# Shaping a minibinder for Oryzias interleukin-18

A phenylalanine on a strand of Oryzias interleukin-18 lies at the heart of the site that this 64-residue minibinder is modelled to cover. Nothing here is measured in a lab: structures and outcomes alike are computed predictions.

Target: METSVLNFVGTCEDSFLFEEAPSGMEEDAFRISNCNLSNCWIQSKEQKFLILRDSGSLDVQDLNLEERQQSECRFNIQYYLNTNRETTRKRPVILYALKNDQKVAVCCHDEQKICSQAMDLPKNIDEANHKALFYRTKVSTNLYMFESSVYRSCFLAFEPLEKDSCFYKLVLRHKLEDEPDEPCQVIVSQV

Starting binder: GMYLPTPEEMLKIIKEIMNSDLREENGVTIEELEELEEAVKKDIKEAADILENRFQKLVVPKLN

Co-folded model of the target and the binder:
Amino acid sequence: METSVLNFVGTCEDSFLFEEAPSGMEEDAFRISNCNLSNCWIQSKEQKFLILRDSGSLDVQDLNLEERQQSECRFNIQYYLNTNRETTRKRPVILYALKNDQKVAVCCHDEQKICSQAMDLPKNIDEANHKALFYRTKVSTNLYMFESSVYRSCFLAFEPLEKDSCFYKLVLRHKLEDEPDEPCQVIVSQV
Amino acid sequence: GMYLPTPEEMLKIIKEIMNSDLREENGVTIEELEELEEAVKKDIKEAADILENRFQKLVVPKLN
Repeated sequence: METSVLNFVGTCEDSFLFEEAPSGMEEDAFRISNCNLSNCWIQSKEQKFLILRDSGSLDVQDLNLEERQQSECRFNIQYYLNTNRETTRKRPVILYALKNDQKVAVCCHDEQKICSQAMDLPKNIDEANHKALFYRTKVSTNLYMFESSVYRSCFLAFEPLEKDSCFYKLVLRHKLEDEPDEPCQVIVSQV
Repeated sequence: GMYLPTPEEMLKIIKEIMNSDLREENGVTIEELEELEEAVKKDIKEAADILENRFQKLVVPKLN
């Protein structure tokens, strides 16, 4: 039976909206989607905001209303088309900010550290293990989990710099199946 | 390309998946598809939530 692979985007007026994956894509390959989520805040449940400094550092801090309007806390989520034979619940994505007209992606440096990397977003990812590629799962409205494609079972998380610190950092956190999801949950909201 | 099914077209797709090998290919149960079908009939927002949570990728009979 000939088939089409549809990726759900959302609704448009009284219709559903899907993006059809190109036929003949290789297994475990991802094609850049024509859809993205622009100008969003990425934050913890404690209302700490992810920001990209001029230095390229990814910092986390409290922001007042005026600071939230600045470009350093505005991120974009580029969707990729999911064509592999795995579960239907994960959306491949790259998170990035703009700095001097350059896209700067959130990347996994290792199993614990997150960094930024200036890059052109790849049109095709031929294997499901790119350090900027995350699998996004929706938990509830504006609440998501982002699993590293390279370091499986490791998720984006906001954690205190030190025990009992009010300063936070974005890290990659390993999650066992029997552990609660809440430490690995991230809020994404449009500006 | 983009595909914009109406609720009626979506119900047809759901039924075709239920009655074919596509149900197994999508990794879904009849109960899950019936839940989606009921939401599509009742409330497009509820159906969209189910799609986003359970059916981000959907394998369907070839379009056109």

That phenylalanine is the target's F16. Binder helices gather around it and the target's F8 and F18, while two binder strands pair with the target's backbone. Every edit is to the binder, and each variant is built from and compared with the best design so far, initially the starting binder.

## Variant 1

Q: The binder's helical E52 forms salt bridges with target R136 and K138, strand residue L58 rests on target F18, and loop residue K62 pairs with target E2. Which way does predicted affinity move with E52L, L58R and K62F?

A: Sharply downward, so the edits are dropped. No reliable binding pose emerges. Removing salt bridges and putting a charge against an aromatic ring could each be responsible.

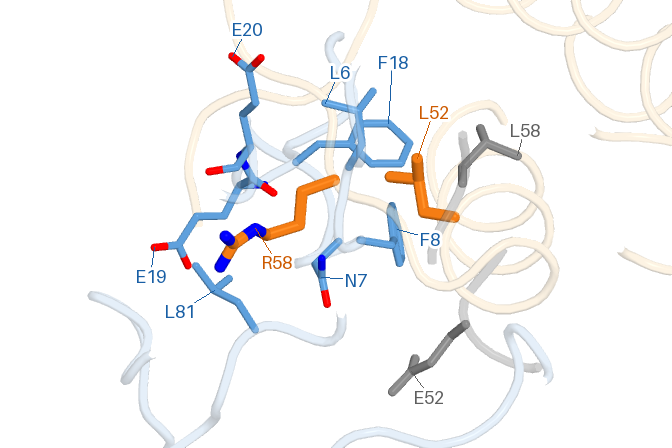
E52L and L58R laid onto the earlier pose near target F8 and F18, with old side chains gray, new ones orange and target residues blue. These views use one predicted model apiece and draw its polar contacts as dashes; the text counts only contacts that most of the models share.

## Variant 2

Q: The binder's helical N53 only grazes target R89 and K138. Is the predicted effect of N53Q on affinity positive, negative or null?

A: Strongly positive, and this becomes the best design so far. Q53 packs against target K138, probably because its extra methylene gives it the reach. Elsewhere, binder Q56 gains a hydrogen bond to target R136, and binder N26's backbone gains one to target T88.

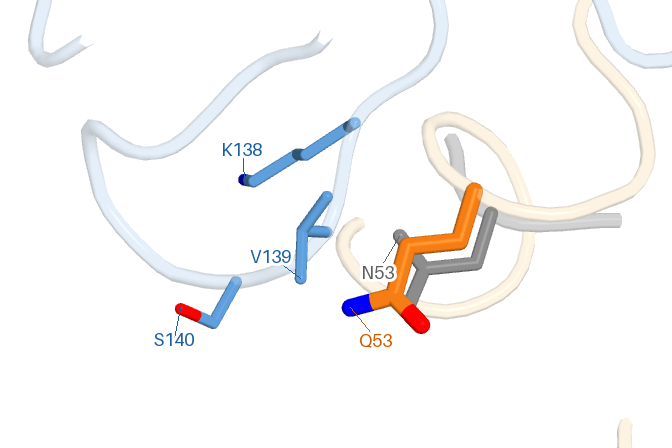
N53Q beside target K138, V139 and S140.

## Variant 3

Q: On the binder's strands, M2 lies against target L17 and E19, while L58 covers target F18 and pairs with target L6's backbone. How does a variant with M2E and L58Q compare in predicted affinity?

A: It falls far short and is set aside. The complex cannot be modelled with confidence. Both edits make greasy contacts polar, and M2E may also repel target E19.

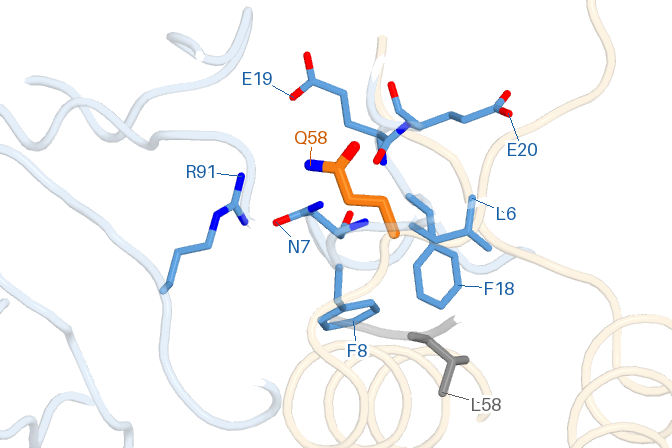
L58Q laid onto the earlier pose near target L6, F8 and F18.

## Variant 4

Q: In the binder's first strand, L4 touches target L17, and P5 touches target F16 and F18. Helical R54 hydrogen-bonds through its backbone to target R89. Where do L4K, P5I and R54H take predicted affinity?

A: Upward, and all three carry forward. K4 lies along target C12, S15 and L17 and forms a salt bridge with target E13. I5 keeps the backbone bond to F16 and the packing on F18, while H54 hydrogen-bonds to R89. Isoleucine suits strands, and histidine may ease repulsion near R89, but the credit cannot be divided.

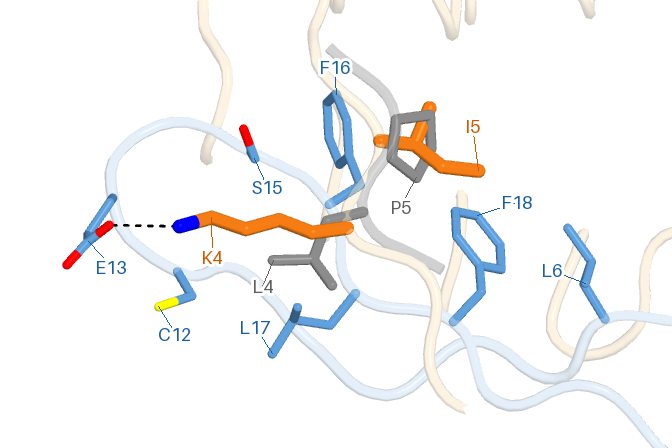
L4K and P5I near target E13, F16, L17 and F18.

## Variant 5

Q: The binder's helical D49 pairs with target K138. Loop residue Q56 reaches target R89, R91 and R136, and strand residue K57 touches target V5, N82, T83 and T88. What sign does the predicted effect of D49E, Q56S and K57Q take?

A: Strongly negative, so none is kept. E49 finds no lasting contact, S56 retains only a backbone bond to target F8, and Q57 trades T88 for target N7. The binder's hold on the target loop around T88 apparently loosens.

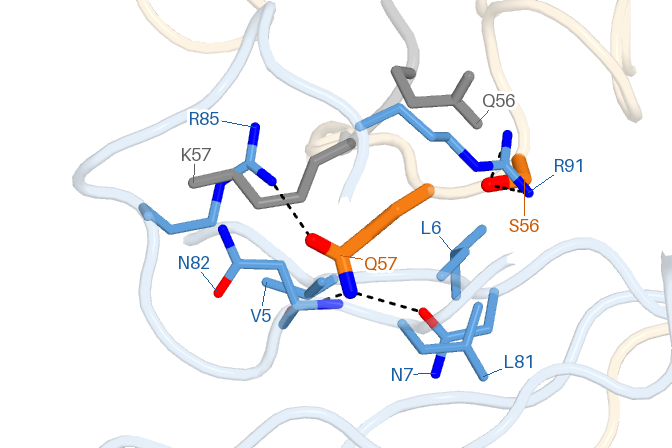
Q56S and K57Q near target V5, N7, N82 and R91.

## Variant 6

Q: The binder's helical L51 nestles among target F8, F16 and F18. Its neighbor E52 engages target R136, K138 and Y144, and strand residue V60 pairs with target S4's backbone. How does predicted affinity hold up with L51R, E52T and V60P?

A: It falls well below that of the best design so far, which stays. No dependable pose is found. Each edit is suspect: arginine brings charge into an aromatic cluster, threonine cannot form salt bridges, and proline lacks the backbone NH used in strand pairing.

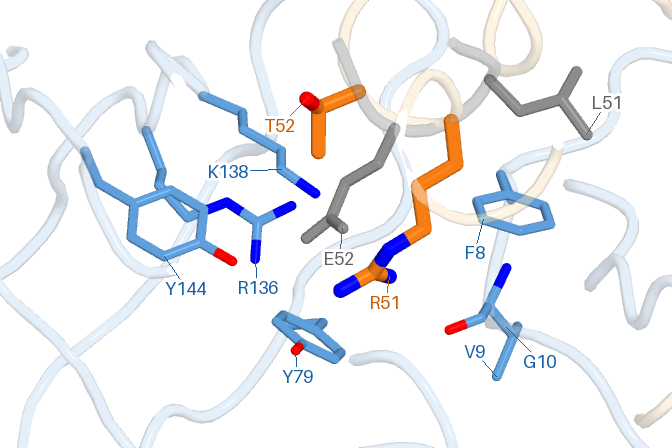
L51R and E52T laid onto the earlier pose near target F8, R136, K138 and Y144.

## Variant 7

Q: The binder's K4 packs along target C12, S15 and L17 and pairs with target E13. In which direction does K4Y shift predicted affinity?

A: It stays about level, and K4 remains. Y4 touches C12, S15 and L17 too, but loses the salt bridge. That charge pair therefore seems dispensable, at least when a ring covers the same surface.

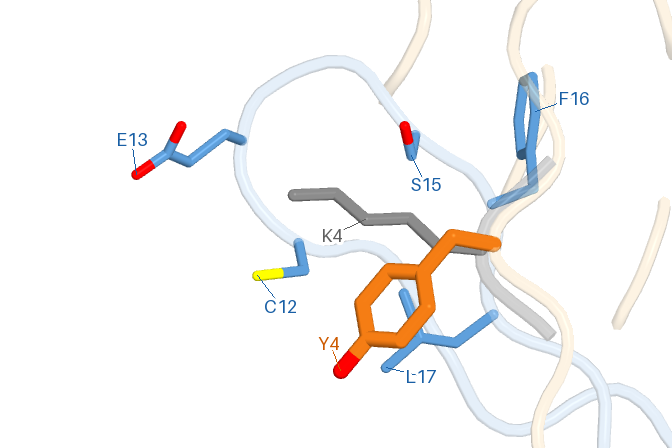
K4Y beside target C12, E13, S15 and L17.

## Variant 8

Q: The binder's helical E25 pairs with target R85, E52 pairs with target R136 and K138, and K57 lies against the target loop from N82 to T88. Do E25Y, E52K and K57S have a positive, negative or null predicted effect?

A: A large negative one, and they are discarded. The salt bridges of E25 and E52 vanish, K52 sits against target F8 and C35, and S57 bonds only to target N7. Reversing the charge beside two basic residues may push the binder into a shifted pose, though that edit is not isolated.

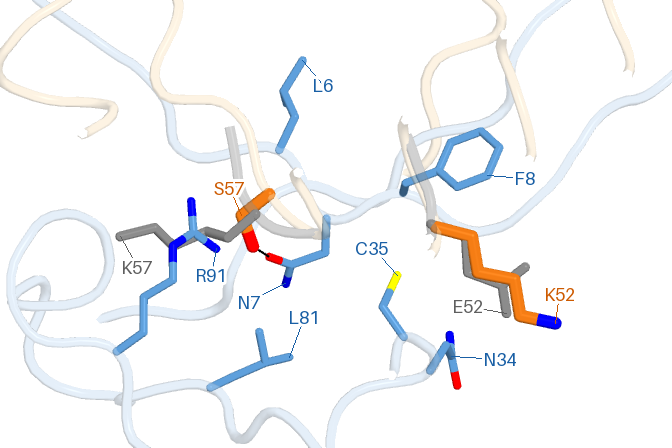
E52K and K57S near target N7, F8 and C35, with the old binder laid onto the new pose.

## Variant 9

Q: The binder's G1 makes a backbone bond with target E20, while D49 and E52 both pair with target K138. How do G1F, D49V and E52F fare in predicted affinity?

A: Far worse than the best design so far, so they go no further. F1 keeps the backbone bond, V49 has no stable partner, and F52 settles against target F8, C35 and Y79. New aromatic packing apparently cannot replace the acids facing K138.

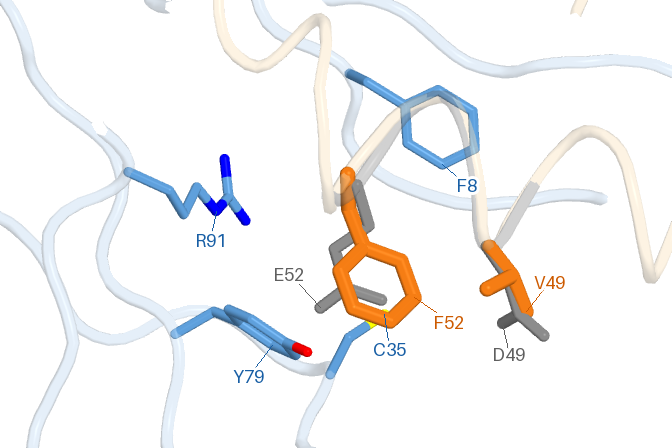
D49V and E52F with target F8, C35, Y79 and R91, the old binder laid onto the new pose.

## Variant 10

Q: The binder's K57 touches target V5, N82, T83 and T88 and hydrogen-bonds to target N84's backbone. Which way does K57I move predicted affinity?

A: Hardly anywhere, so K57 stays. I57 packs on target N7, N82 and T88 without lysine's hydrogen bonds. A positive charge seems unnecessary here, which suggests that losing it does not explain variants 5 and 8.

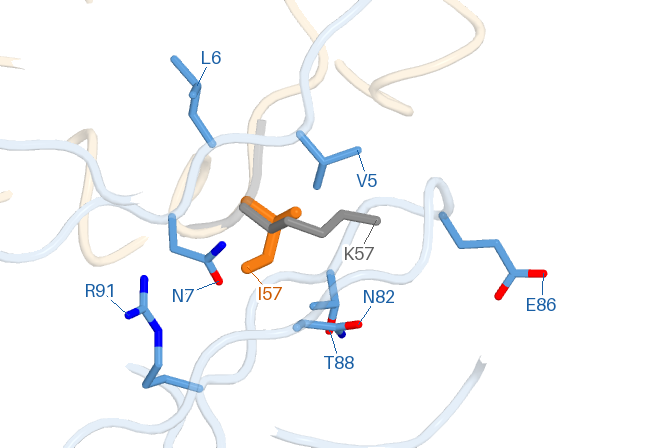
K57I among target V5, N7, N82 and T88.

## Variant 11

Q: The binder's strand residue Y3 hydrogen-bonds to target E20 and pairs with target F18's backbone. In the helices, N26 brushes target T88 and V40 touches target F16. What is the predicted effect of Y3M, N26S and V40M?

A: Negative, and the edits are left behind. M3 keeps the backbone pairing but loses the hydrogen bond to E20. S26 remains peripheral, and M40 still touches F16. The missing tyrosine hydroxyl or crowding by M40 could account for the decline.

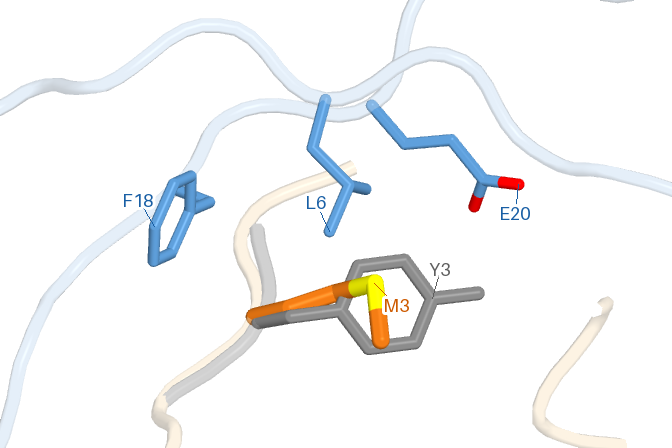
Y3M near target L6, F18 and E20.

## Variant 12

Q: The binder's helical I44 packs on target T11, D14, S15 and F16, while Q56 engages target T88, R89, R91 and R136. How does a variant with I44P and Q56S measure up in predicted affinity?

A: It trails by a wide margin and is dropped. P44 touches only D14, and S56 again keeps just its backbone bond to target F8. Serine is probably too short to reach the arginines, and proline may distort the helix as well as losing F16.

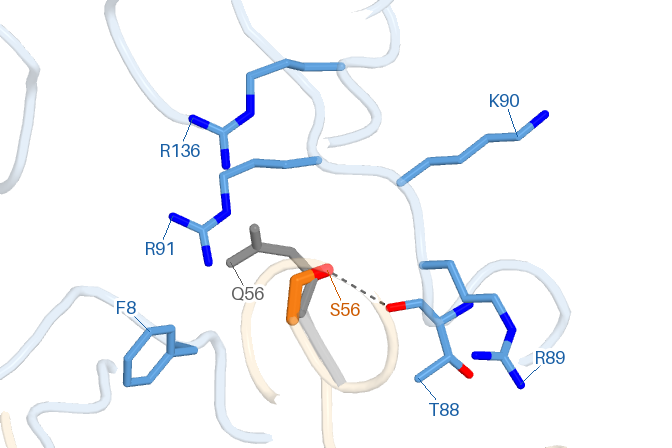
Q56S near target F8, R89, R91 and R136.

## Variant 13

Q: The binder's loop residue T6 makes only glancing contact with target S15. Where does predicted affinity go with T6Y?

A: It stays roughly where it is, and T6 is retained. Y6 now packs against S15, but a ring on a small polar residue at the rim probably buries too little to matter.

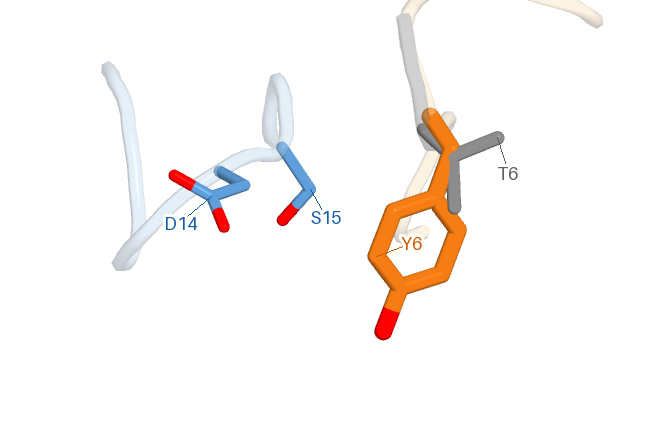
T6Y beside target D14 and S15.

## Variant 14

Q: The binder's N26 skims target T88, and D49 forms a salt bridge with target K138. Is the predicted effect of N26S and D49E positive, negative or null?

A: Positive, giving a new best design so far. S26 still only skims T88, while the longer E49 keeps the salt bridge and adds a hydrogen bond to target T141. Binder V28 also gains contact with T88. Neither edit is isolated, and both appear in earlier losing variants, so their effects seem to depend on the accompanying edits.

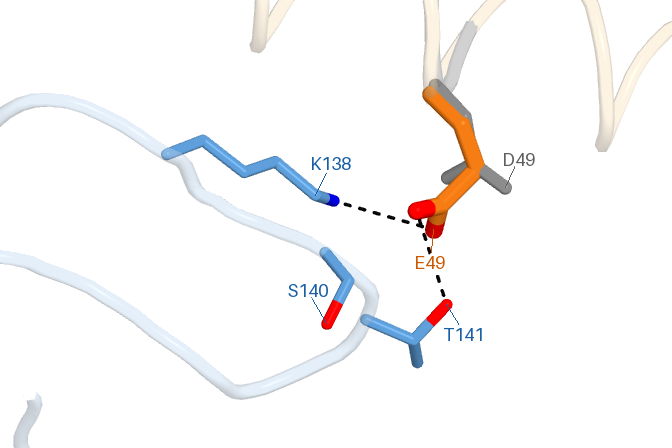
D49E near target K138, S140 and T141.

## Variant 15

Q: The binder's helical P7 lightly touches target D14 and F16, and loop residue V28 rests on target T88. How do P7Y and V28Q compare with the best design so far in predicted affinity?

A: They fall far behind and are not kept. Y7 and Q28 touch the same partners as before, while binder K4 loses target C12 and E13, and binder E52 no longer packs on target Y144. These contacts do not explain so large a drop.

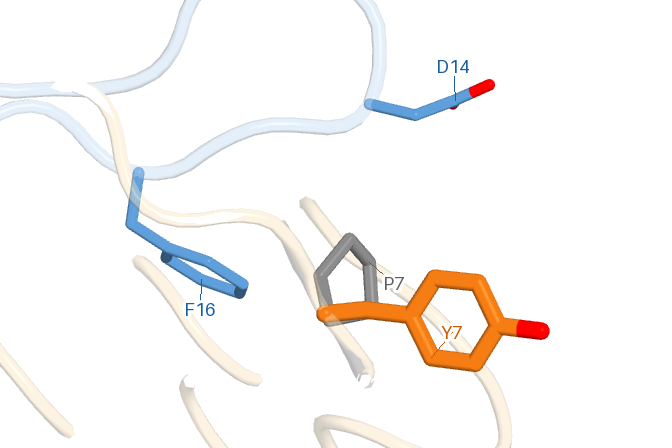
P7Y near target D14 and F16.

## What this target wants

The overall best is variant 14, carrying L4K, P5I, N26S, D49E, N53Q and R54H. It is predicted to bind far better than the starting binder, with a confidently modelled interface.

Final binder: GMYKITPEEMLKIIKEIMNSDLREESGVTIEELEELEEAVKKDIKEAAEILEQHFQKLVVPKLN

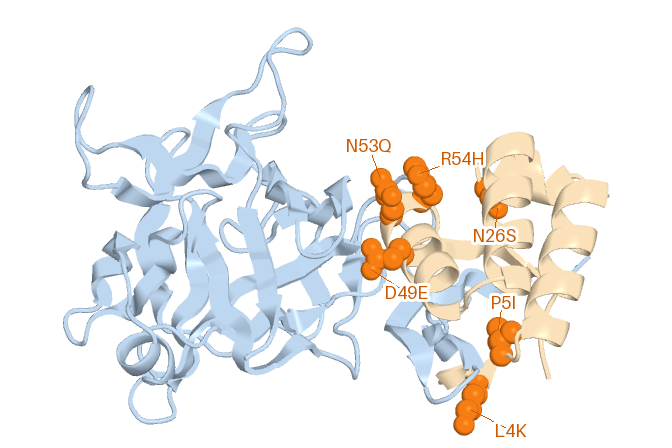
The whole final complex, with the target pale blue, the binder pale orange and side chains that differ from the start as orange spheres.

The predictions favor hydrophobic cover for the target's F8, F16 and F18, supplied by binder I5, M10, V40, I44, L51 and L58. Binder strands pair with the target's backbone on either side, and binder M2 and Y3 add packing and a hydrogen bond to target E20.

At the target's basic patch, the predictions favor long acidic or amide side chains: binder E49 and E52 facing target K138, with E52 also reaching target R136, Q53 against K138, and Q56 among the arginines. N53Q is the only gain traced to a single edit. Binder positions 4, 6 and 57 tolerate tyrosine, tyrosine and isoleucine respectively, with no clear benefit.

The predictions argue against removing E52's charge, shortening Q56, placing polar or charged side chains at binder positions 51 and 58, and putting proline at 44 or 60. Each of these is tried only alongside other edits, so each caution remains an inference.